The target is the FAD assembly factor SdhE from Thorsellia.

Target sequence: MTTHTNDNPLTPDQRARVKWACRRGMKELDLALMPFFDYEYDDLSYDEQVDFIRLLEHPDPDLFNWLMNKGLPQDEALQATIELIQNKNKQRGAVPYA

Starting antibody Fv, numbered sequentially along each chain: VH: QVQLVQSGAEVKKPGASVKVSCKVSGYSLTSFIVHWVRQAPGKGLEWMGGFEGRIGNTIYAQKFQGRVTMTEDTSTDTAYMELSSLRSEDTAVYYCATTDSGKDTFYAFDPWGQGTLVTVSS VL: QSVVTQPPSVSAAPGQKVTISCSGSSSNIGKLLVSWYQQLPGTAPKLLIYDNNKRPSGIPDRFSGSKSGTSATLGITGLQTGDEADYYCGTLDDDSLDPVFGGGTKLTVL

Here is the predicted structure of the unmutated complex.
């Protein structure tokens, strides 16, 4: 965790809570969200991290539809978060994870 | 005070399913993550999964993925765990246990239900 | 084998002190919180310690928790025959972030 990009860094347990929330029990969502968290989250800006946490508060059908390009959230910041997830995942490619 | 009261003991044959209930009283079910933990005779505690009622999210331990379904009925404040394709190795006491969904510590369980013995025998 | 490990049994006389260890790694106990549970014979587990060293309301102060490095310790002083039980530590699996338990420690009070 870098301190210069984040005024209120998460404690290890708070970070674990966010990572736990990435785990949705749907294979498609897990493959999108878990590697994004593992590889990208700590390097995101504070605002990007907050938007990601807000995105995770939505139910699985919404997340699935948005990540599979079957609709967009009305919130522009959440639209940007979906695009960020998709772009980072595309650039990184397939990686093994738990 | 929050209390968890579970359904009674069950005897099942291999290949059947069982559905255990856990009634929450004292607070709304949506204030909690309800976890399910089992304990085979003479063995330790094994986490099976959890349901976060606030957002409707369900997470299963990988060992049980495909065989377990966890649901909640907010009108009766009752959580359910259904385990299918039962084997003799599924003989265990099944517990529900809670964590407050607003707290940082989502893996410290308090309180626990009294447990439900499920016996799978041929 | 469990992500975290406990000795299978410990024993001590009434009035004495006993400790129960829970050994893990830098990825779990070393950085994440530990809980402890008491399971009296024939009963459900009961939370004794959360957040490494905090007691829920109603748990007497003769139960204590501590953590050093990658190991956590439950301490019980003033042992009573009613303390005879199985004791479990709990934390997260460092790979899955599943809640996980140690294998349990049987305390015998003789």
């Amino acid at each position: 965790m870098t301190t210069h990009t984040n005024d209120n860094p998460l404690t290890p347990d708070q970070r674990a809570r966010v990572k736990w929330a990435c785990r949705r029990g749907m294979k498609e969502l897990d493959l999108a969200l878990m590697p994004f968290f593992d590889y990208e989250y700590d390097d995101l800006s504070y605002d990007e991290q907050v938007d990601f946490i807000r995105l995770l508060e939505h139910p699985d059908p919404d997340l699935f539809n948005w990540l599979m390009n079957k609709g967009l959230p009305q919130d522009e910041a959440l639209q940007a978060t979906i695009e960020l997830i998709q772009n980072k995942n595309k650039q990184r490619g397939a990686v093994p994870y738990a | 005070q929050v209390q968890l009261v579970q359904s009674g003991a069950e005897v099942k044959k291999p290949g059947a399913s069982v559905k255990v209930s856990c009634k929450v009283s004292g607070y709304s079910l949506t204030s909690f993550i309800v976890h399910w933990v089992r304990q085979a005779p003479g063995k330790g505690l094994e986490w099976m999964g959890g349901f976060e009622g606030r957002i409707g999210n369900t997470i299963y331990a990988q060992k049980f993925q495909g065989r377990v379904t966890m649901t909640e009925d907010t009108s009766t404040d009752t959580a359910y765990m259904e385990l299918s394709s039962l084997r003799s190795e599924d003989t265990a006491v099944y517990y529900c246990a809670t964590t407050d969904s607003g707290k940082d510590t989502f893996y410290a369980f308090d309180p626990w239900g009294q447990g439900t013995l499920v016996t799978v025998s041929s | 084998q469990s992500v975290v490990t406990q000795p299978p049994s410990v024993s001590a006389a009434p009035g004495q002190k006993v400790t129960i260890s829970c050994s893990g790694s830098s990825s779990n106990i070393g950085k994440l919180l530990v809980s402890w549970y008491q399971q009296l014979p024939g009963t459900a587990p009961k939370l004794l310690i959360y957040d490494n060293n905090k007691r829920p309301s109603g748990i007497p102060d003769r139960f204590s928790g501590s953590k050093s490095g990658t190991s956590a310790t439950l301490g019980i002083t003033g042992l009573q025959t009613g303390d005879e039980a199985d004791y479990y530590c709990g934390t997260l699996d460092d790979d899955s972030l599943d809640p996980v338990f140690g294998g349990g420690t049987k305390l015998t009070v003789l």

All structures and changes in binding described here are computed predictions, and none has been checked by measurement.

## Design 1: light-chain L32I

With the light-chain swap L32I, the antibody is predicted to bind worse than the starting design, our first baseline. Leu32, in CDR-L1, rests against target Pro12 and Asp13. Isoleucine keeps only the proline contact, and light-chain Leu97 also loses touch with target Ala16. The two side chains are equally large, so shape is the likely issue: isoleucine branches closer to the backbone.

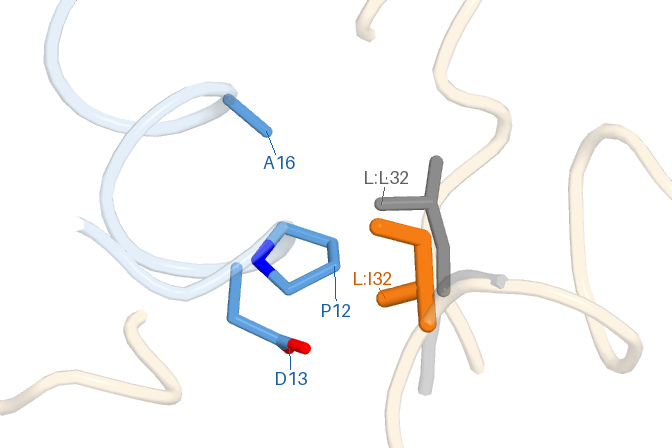
Light-chain L32I, with the old side chain in gray, the new one in orange, and target Pro12, Asp13 and Ala16 in blue. These views use one predicted model apiece and draw its polar contacts as dashes; only those that persist from model to model count as bonds in the text.

## Design 2: light-chain S96F

Swapping S96F into CDR-L3 sends computed binding sharply down. In the baseline, Ser96 makes a backbone hydrogen bond with target Arg23. The variant yields no reliable model of the complex, so the cause is uncertain, but a bulky ring may keep this loop from settling beside the arginine.

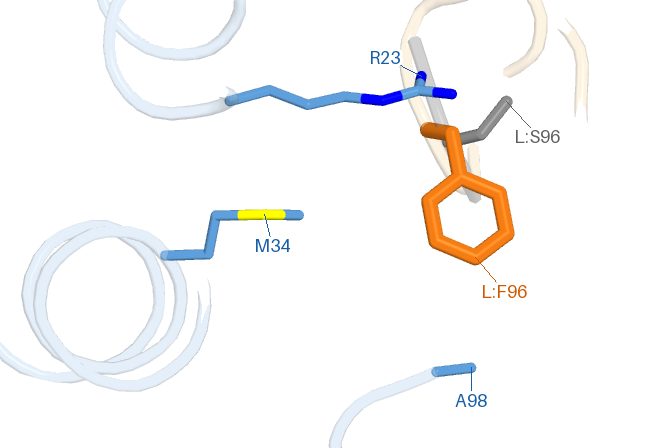
Light-chain S96F with target Arg23, Met34 and Ala98.

## Design 3: heavy-chain N57E

The CDR-H2 swap N57E is predicted to bind much worse. Asn57 lies against target Arg24, which might seem a good partner for glutamate, yet the variant cannot be placed with confidence. Target Asp60 is also nearby, so this patch may be less welcoming to a negative charge than the arginine suggests.

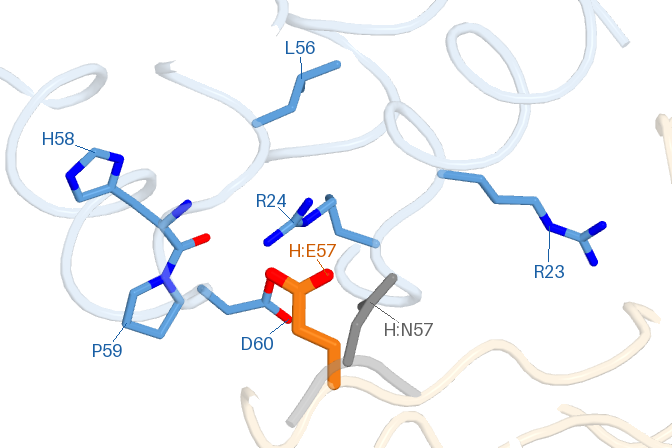
Heavy-chain N57E laid onto the baseline pose, with target residues including Arg23, Arg24 and Asp60.

## Design 4: heavy-chain I55F/I59F

Predicted binding is reduced by I55F/I59F, both in CDR-H2. The rings keep the partners the isoleucines had: position 55 touches target Glu57, and position 59 touches target Trp20 and Arg23. Heavy-chain Trp47 even gains contact with Trp20. These contacts do not explain the loss, and neither swap can be blamed alone.

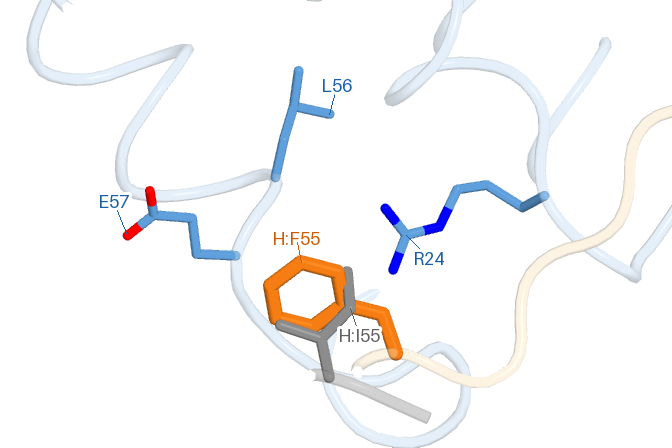
Heavy-chain I55F with target Arg24, Leu56 and Glu57.

## Design 5: heavy-chain R54Y

With R54Y in CDR-H2, computed binding goes down. Arg54 sits close to target Arg17, so a neutral tyrosine should remove some repulsion, but the variant has no dependable bound structure. The arginine may offer something in return, perhaps an attraction to nearby target Glu57.

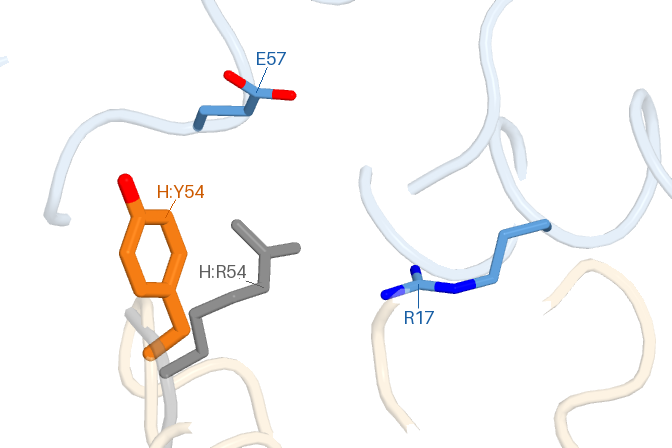
Heavy-chain R54Y with target Arg17 and Glu57.

## Design 6: heavy-chain I33L/E52Q

The pair I33L/E52Q greatly reduces predicted binding. In the baseline, Ile33 of CDR-H1 leans on target Trp20, while Glu52 of CDR-H2 forms a salt bridge with target Arg17. The new complex is too uncertain to read contacts from. Glutamine lacks the charge for that bridge, and leucine may fit the tryptophan differently, so either swap could contribute.

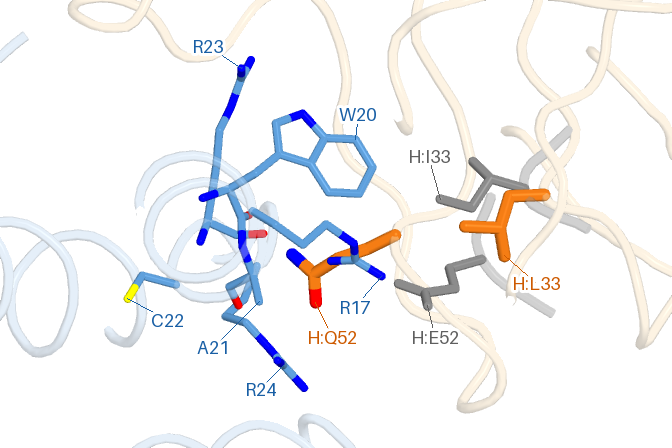
Heavy-chain I33L/E52Q overlaid on the baseline pose, with target residues including Arg17, Trp20 and Ala21.

## Design 7: heavy-chain F106Y, light-chain L92F

Combining heavy-chain F106Y with light-chain L92F gives a design predicted to bind far worse. Phe106, in CDR-H3, nestles against Ala16, Arg17 and Trp20 on a target helix, whereas Leu92, in CDR-L3, only grazes Ala16. No trustworthy pose emerges for the variant. Both swaps add bulk near Ala16, which makes crowding plausible, though their effects cannot be separated.

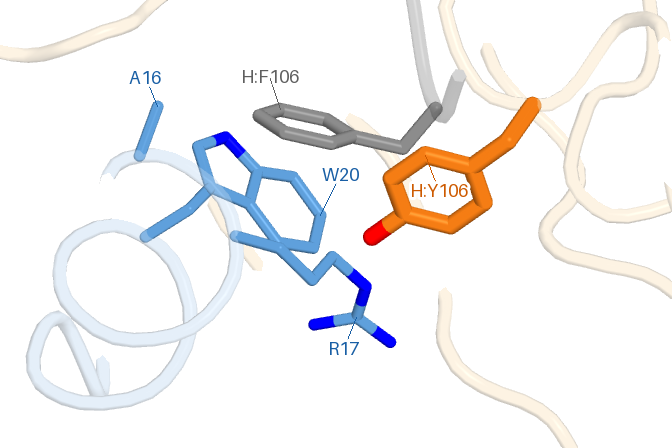
Heavy-chain F106Y laid onto the baseline pose, with target Ala16, Arg17 and Trp20.

## Design 8: heavy-chain Y107D, light-chain D98T

When heavy-chain Y107D joins light-chain D98T, computed binding goes down. Tyr107 in CDR-H3 hydrogen-bonds to target Asp13, and Asp98 in CDR-L3 forms a salt bridge with target Arg23. Neither replacement holds a lasting contact with the target, and the backbone hydrogen bonds linking heavy-chain Tyr60 and light-chain Ser96 to Arg23 disappear too.

Heavy-chain Asn57 gains a hydrogen bond to the backbone of target Trp20, and light-chain Lys31 meets target Pro12, but these apparently do not compensate. Charge may matter at both sites, since the design puts an acid near Asp13 and takes one away from Arg23.

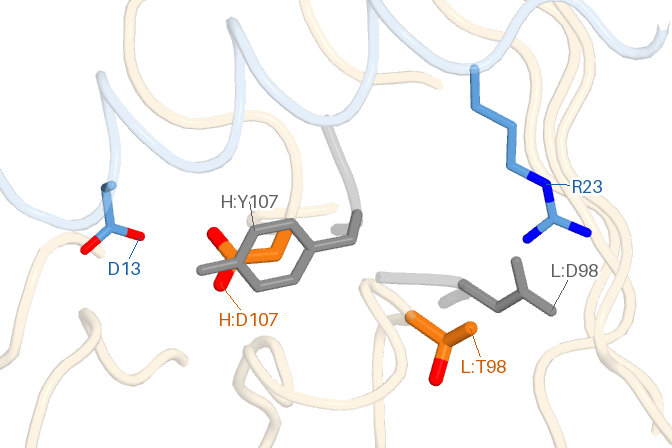
Heavy-chain Y107D and light-chain D98T with target Asp13 and Arg23.

## Design 9: heavy-chain F106S

F106S on its own brings a large drop in predicted binding. Serine is too small to cover the surface that phenylalanine occupies across target Ala16, Arg17 and Trp20. The variant's position on the target is unresolved, but lost nonpolar packing is a likely cause.

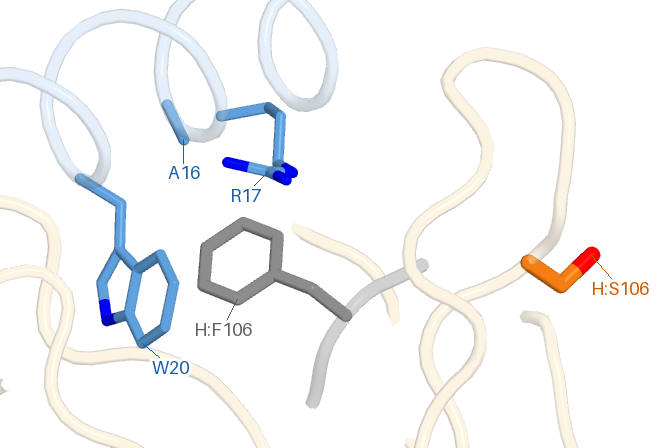
Heavy-chain F106S superimposed on the baseline pose, with target Ala16, Arg17 and Trp20.

## Design 10: heavy-chain F106E

At the same position, F106E is also predicted to bind much worse. Glutamate could in principle pair with target Arg17, but no convincing complex appears. Together with the serine result, this suggests that the site needs a broad nonpolar face against target Ala16 and Trp20 more than a complementary charge. The starting design is still the baseline.

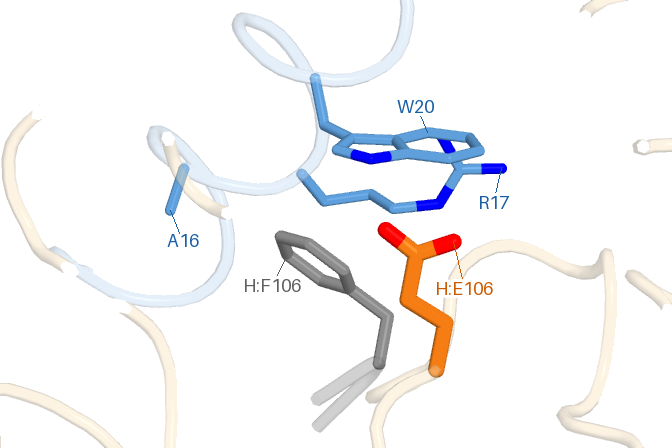
Heavy-chain F106E with target Ala16, Arg17 and Trp20.

## Design 11: heavy-chain N57Y, light-chain L33S

With heavy-chain N57Y and light-chain L33S together, predicted binding is improved. Where Asn57 touched target Arg24, Tyr57 lies against target Trp20 and Ala21. In CDR-L1, Leu33 had packing and a backbone hydrogen bond with target Asp13, and Ser33 trades these for a side-chain hydrogen bond. Heavy-chain Lys103 also gains a backbone hydrogen bond with target Arg17.

An aromatic ring suits the nonpolar tryptophan and alanine, and a small hydroxyl suits an aspartate, so either swap or both may be helping. Both are carried into the new baseline.

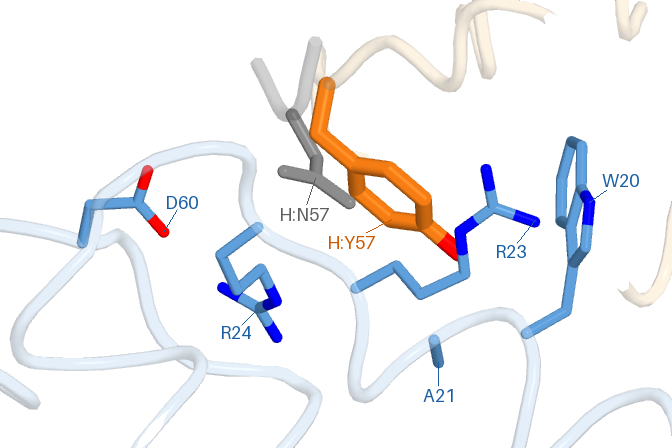
Heavy-chain N57Y with target residues including Trp20, Ala21 and Arg24.

## Design 12: heavy-chain Y57I, light-chain S33F

Changing those positions again, with heavy-chain Y57I and light-chain S33F, takes computed binding far below the new baseline. Ile57 touches target Ala21 and Arg24 but misses Trp20. Phe33 returns to the leucine's pattern of packing and backbone hydrogen bonding at target Asp13, and heavy-chain Lys103 loses its bond with target Arg17. Undoing the previous gains probably accounts for the fall, though each swap's share is unknown. Tyr57 and Ser33 stay.

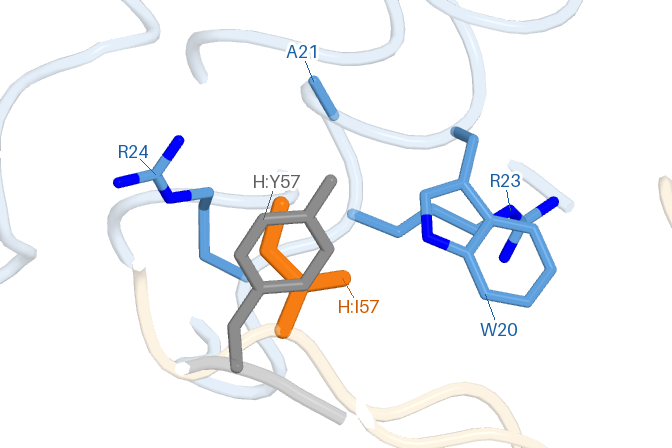
Heavy-chain Y57I with target Trp20, Ala21, Arg23 and Arg24.

## Design 13: heavy-chain Y107L

The CDR-H3 swap Y107L is predicted to bind worse. In the current baseline, Tyr107 both presses against target Asp13 and hydrogen-bonds to it. Leucine has no hydroxyl and makes no consistent target contact.

Elsewhere, heavy-chain Tyr57 gains a hydrogen bond to target Arg17 and light-chain Ser33 gains a backbone one with Asp13, while heavy-chain Lys103 loses its bond with Arg17. Since neither leucine nor aspartate at position 107 engages Asp13, tyrosine's reach and hydroxyl seem useful, and it is kept.

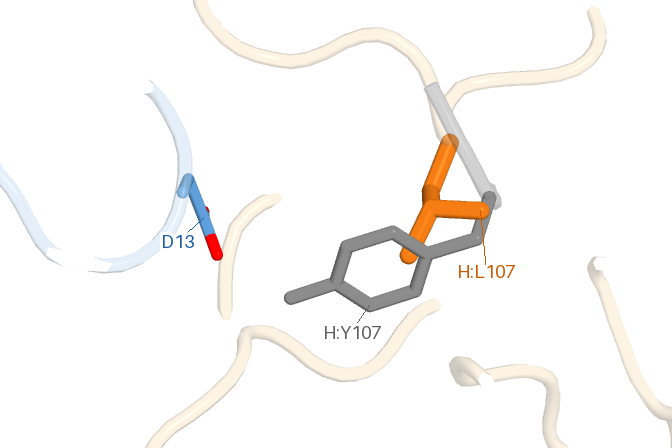
Heavy-chain Y107L with target Asp13.

## Design 14: heavy-chain F109M

With F109M, further along CDR-H3, computed binding goes up. Neither phenylalanine nor methionine is in regular contact with the target, so the contacts do not explain the gain. A more flexible side chain might let the loop settle differently, but that is conjecture. Met109 joins the baseline.

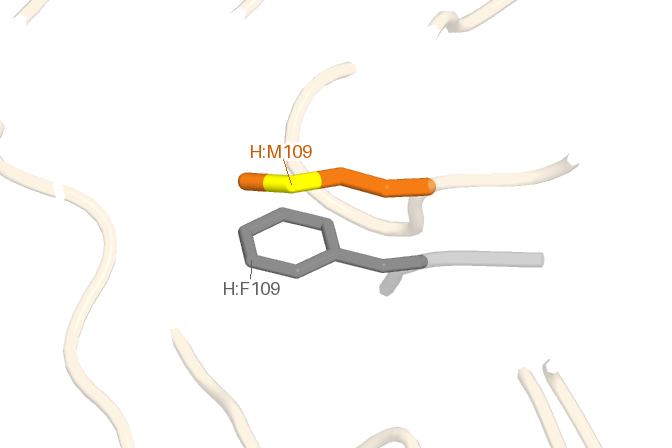
Heavy-chain F109M, with no target residue close enough to be drawn.

## Design 15: light-chain L97T

The CDR-L3 swap L97T improves predicted binding. Leu97 sits against target Lys19 and Trp20 and makes a backbone hydrogen bond with Trp20. Threonine keeps that packing, but its hydrogen bonding goes to target Arg23, through both backbone and side chain. Its methyl group and hydroxyl probably suit this boundary between a nonpolar patch and a charged residue. Thr97 is kept.

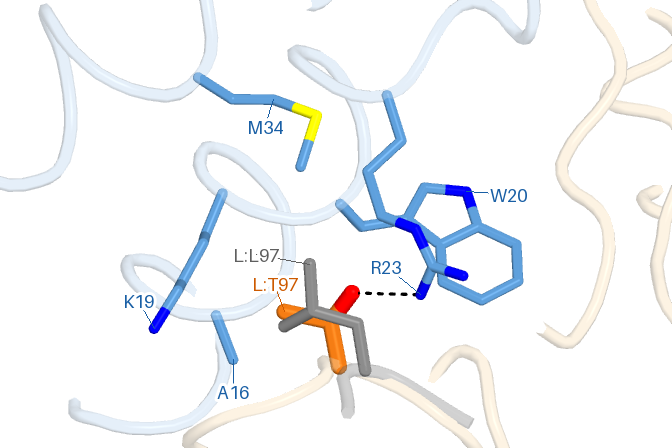
Light-chain L97T with target residues including Lys19, Trp20 and Arg23.

## The final design

The best design carries heavy-chain N57Y/F109M and light-chain L33S/L97T. It is predicted to bind far better than the starting antibody, and its interface is modelled with confidence.

Final sequence: VH: QVQLVQSGAEVKKPGASVKVSCKVSGYSLTSFIVHWVRQAPGKGLEWMGGFEGRIGYTIYAQKFQGRVTMTEDTSTDTAYMELSSLRSEDTAVYYCATTDSGKDTFYAMDPWGQGTLVTVSS VL: QSVVTQPPSVSAAPGQKVTISCSGSSSNIGKLSVSWYQQLPGTAPKLLIYDNNKRPSGIPDRFSGSKSGTSATLGITGLQTGDEADYYCGTLDDDSTDPVFGGGTKLTVL

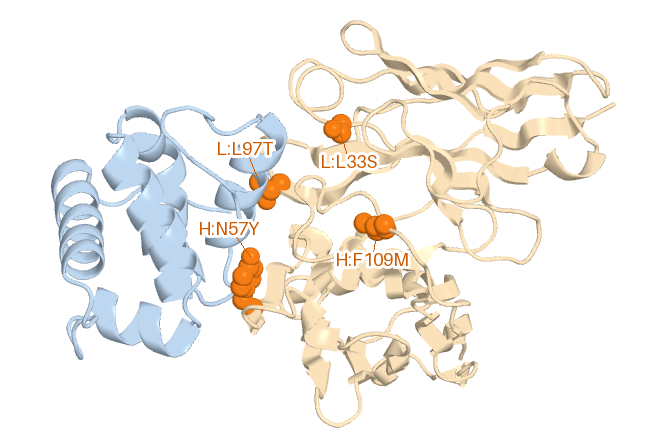
The whole final complex, with the target in pale blue, the antibody in pale orange, and the side chains changed from the start as orange spheres.

## What SdhE wants from a binder

The predictions favor a nonpolar cradle around target Trp20, formed by heavy-chain Ile33, Tyr57, Ile59 and Phe106 together with light-chain Thr97. The evidence is clearest for Phe106, where either a small polar or an acidic replacement is very costly.

Around that core, they favor matched polar partners. Target Arg17 pairs with an acid at heavy-chain position 52. Target Arg23 takes an acid at light-chain 98, a hydroxyl at light-chain 97, and backbone hydrogen bonds with light-chain Ser96 and heavy-chain Tyr60. Target Asp13 takes the hydroxyls of heavy-chain Tyr107 and light-chain Ser33. Heavy-chain Arg54 is worth keeping despite its closeness to Arg17, and in the final model it forms a salt bridge with target Glu57. Away from the contact surface, methionine is preferred to phenylalanine at heavy-chain 109.

The predictions argue against a bulky ring at light-chain 96, glutamate at heavy-chain 57 and isoleucine at light-chain 32. Designs that remove the acids facing Arg17 or Arg23, or add phenylalanines around the core, also lose computed binding, although those swaps appear only in pairs.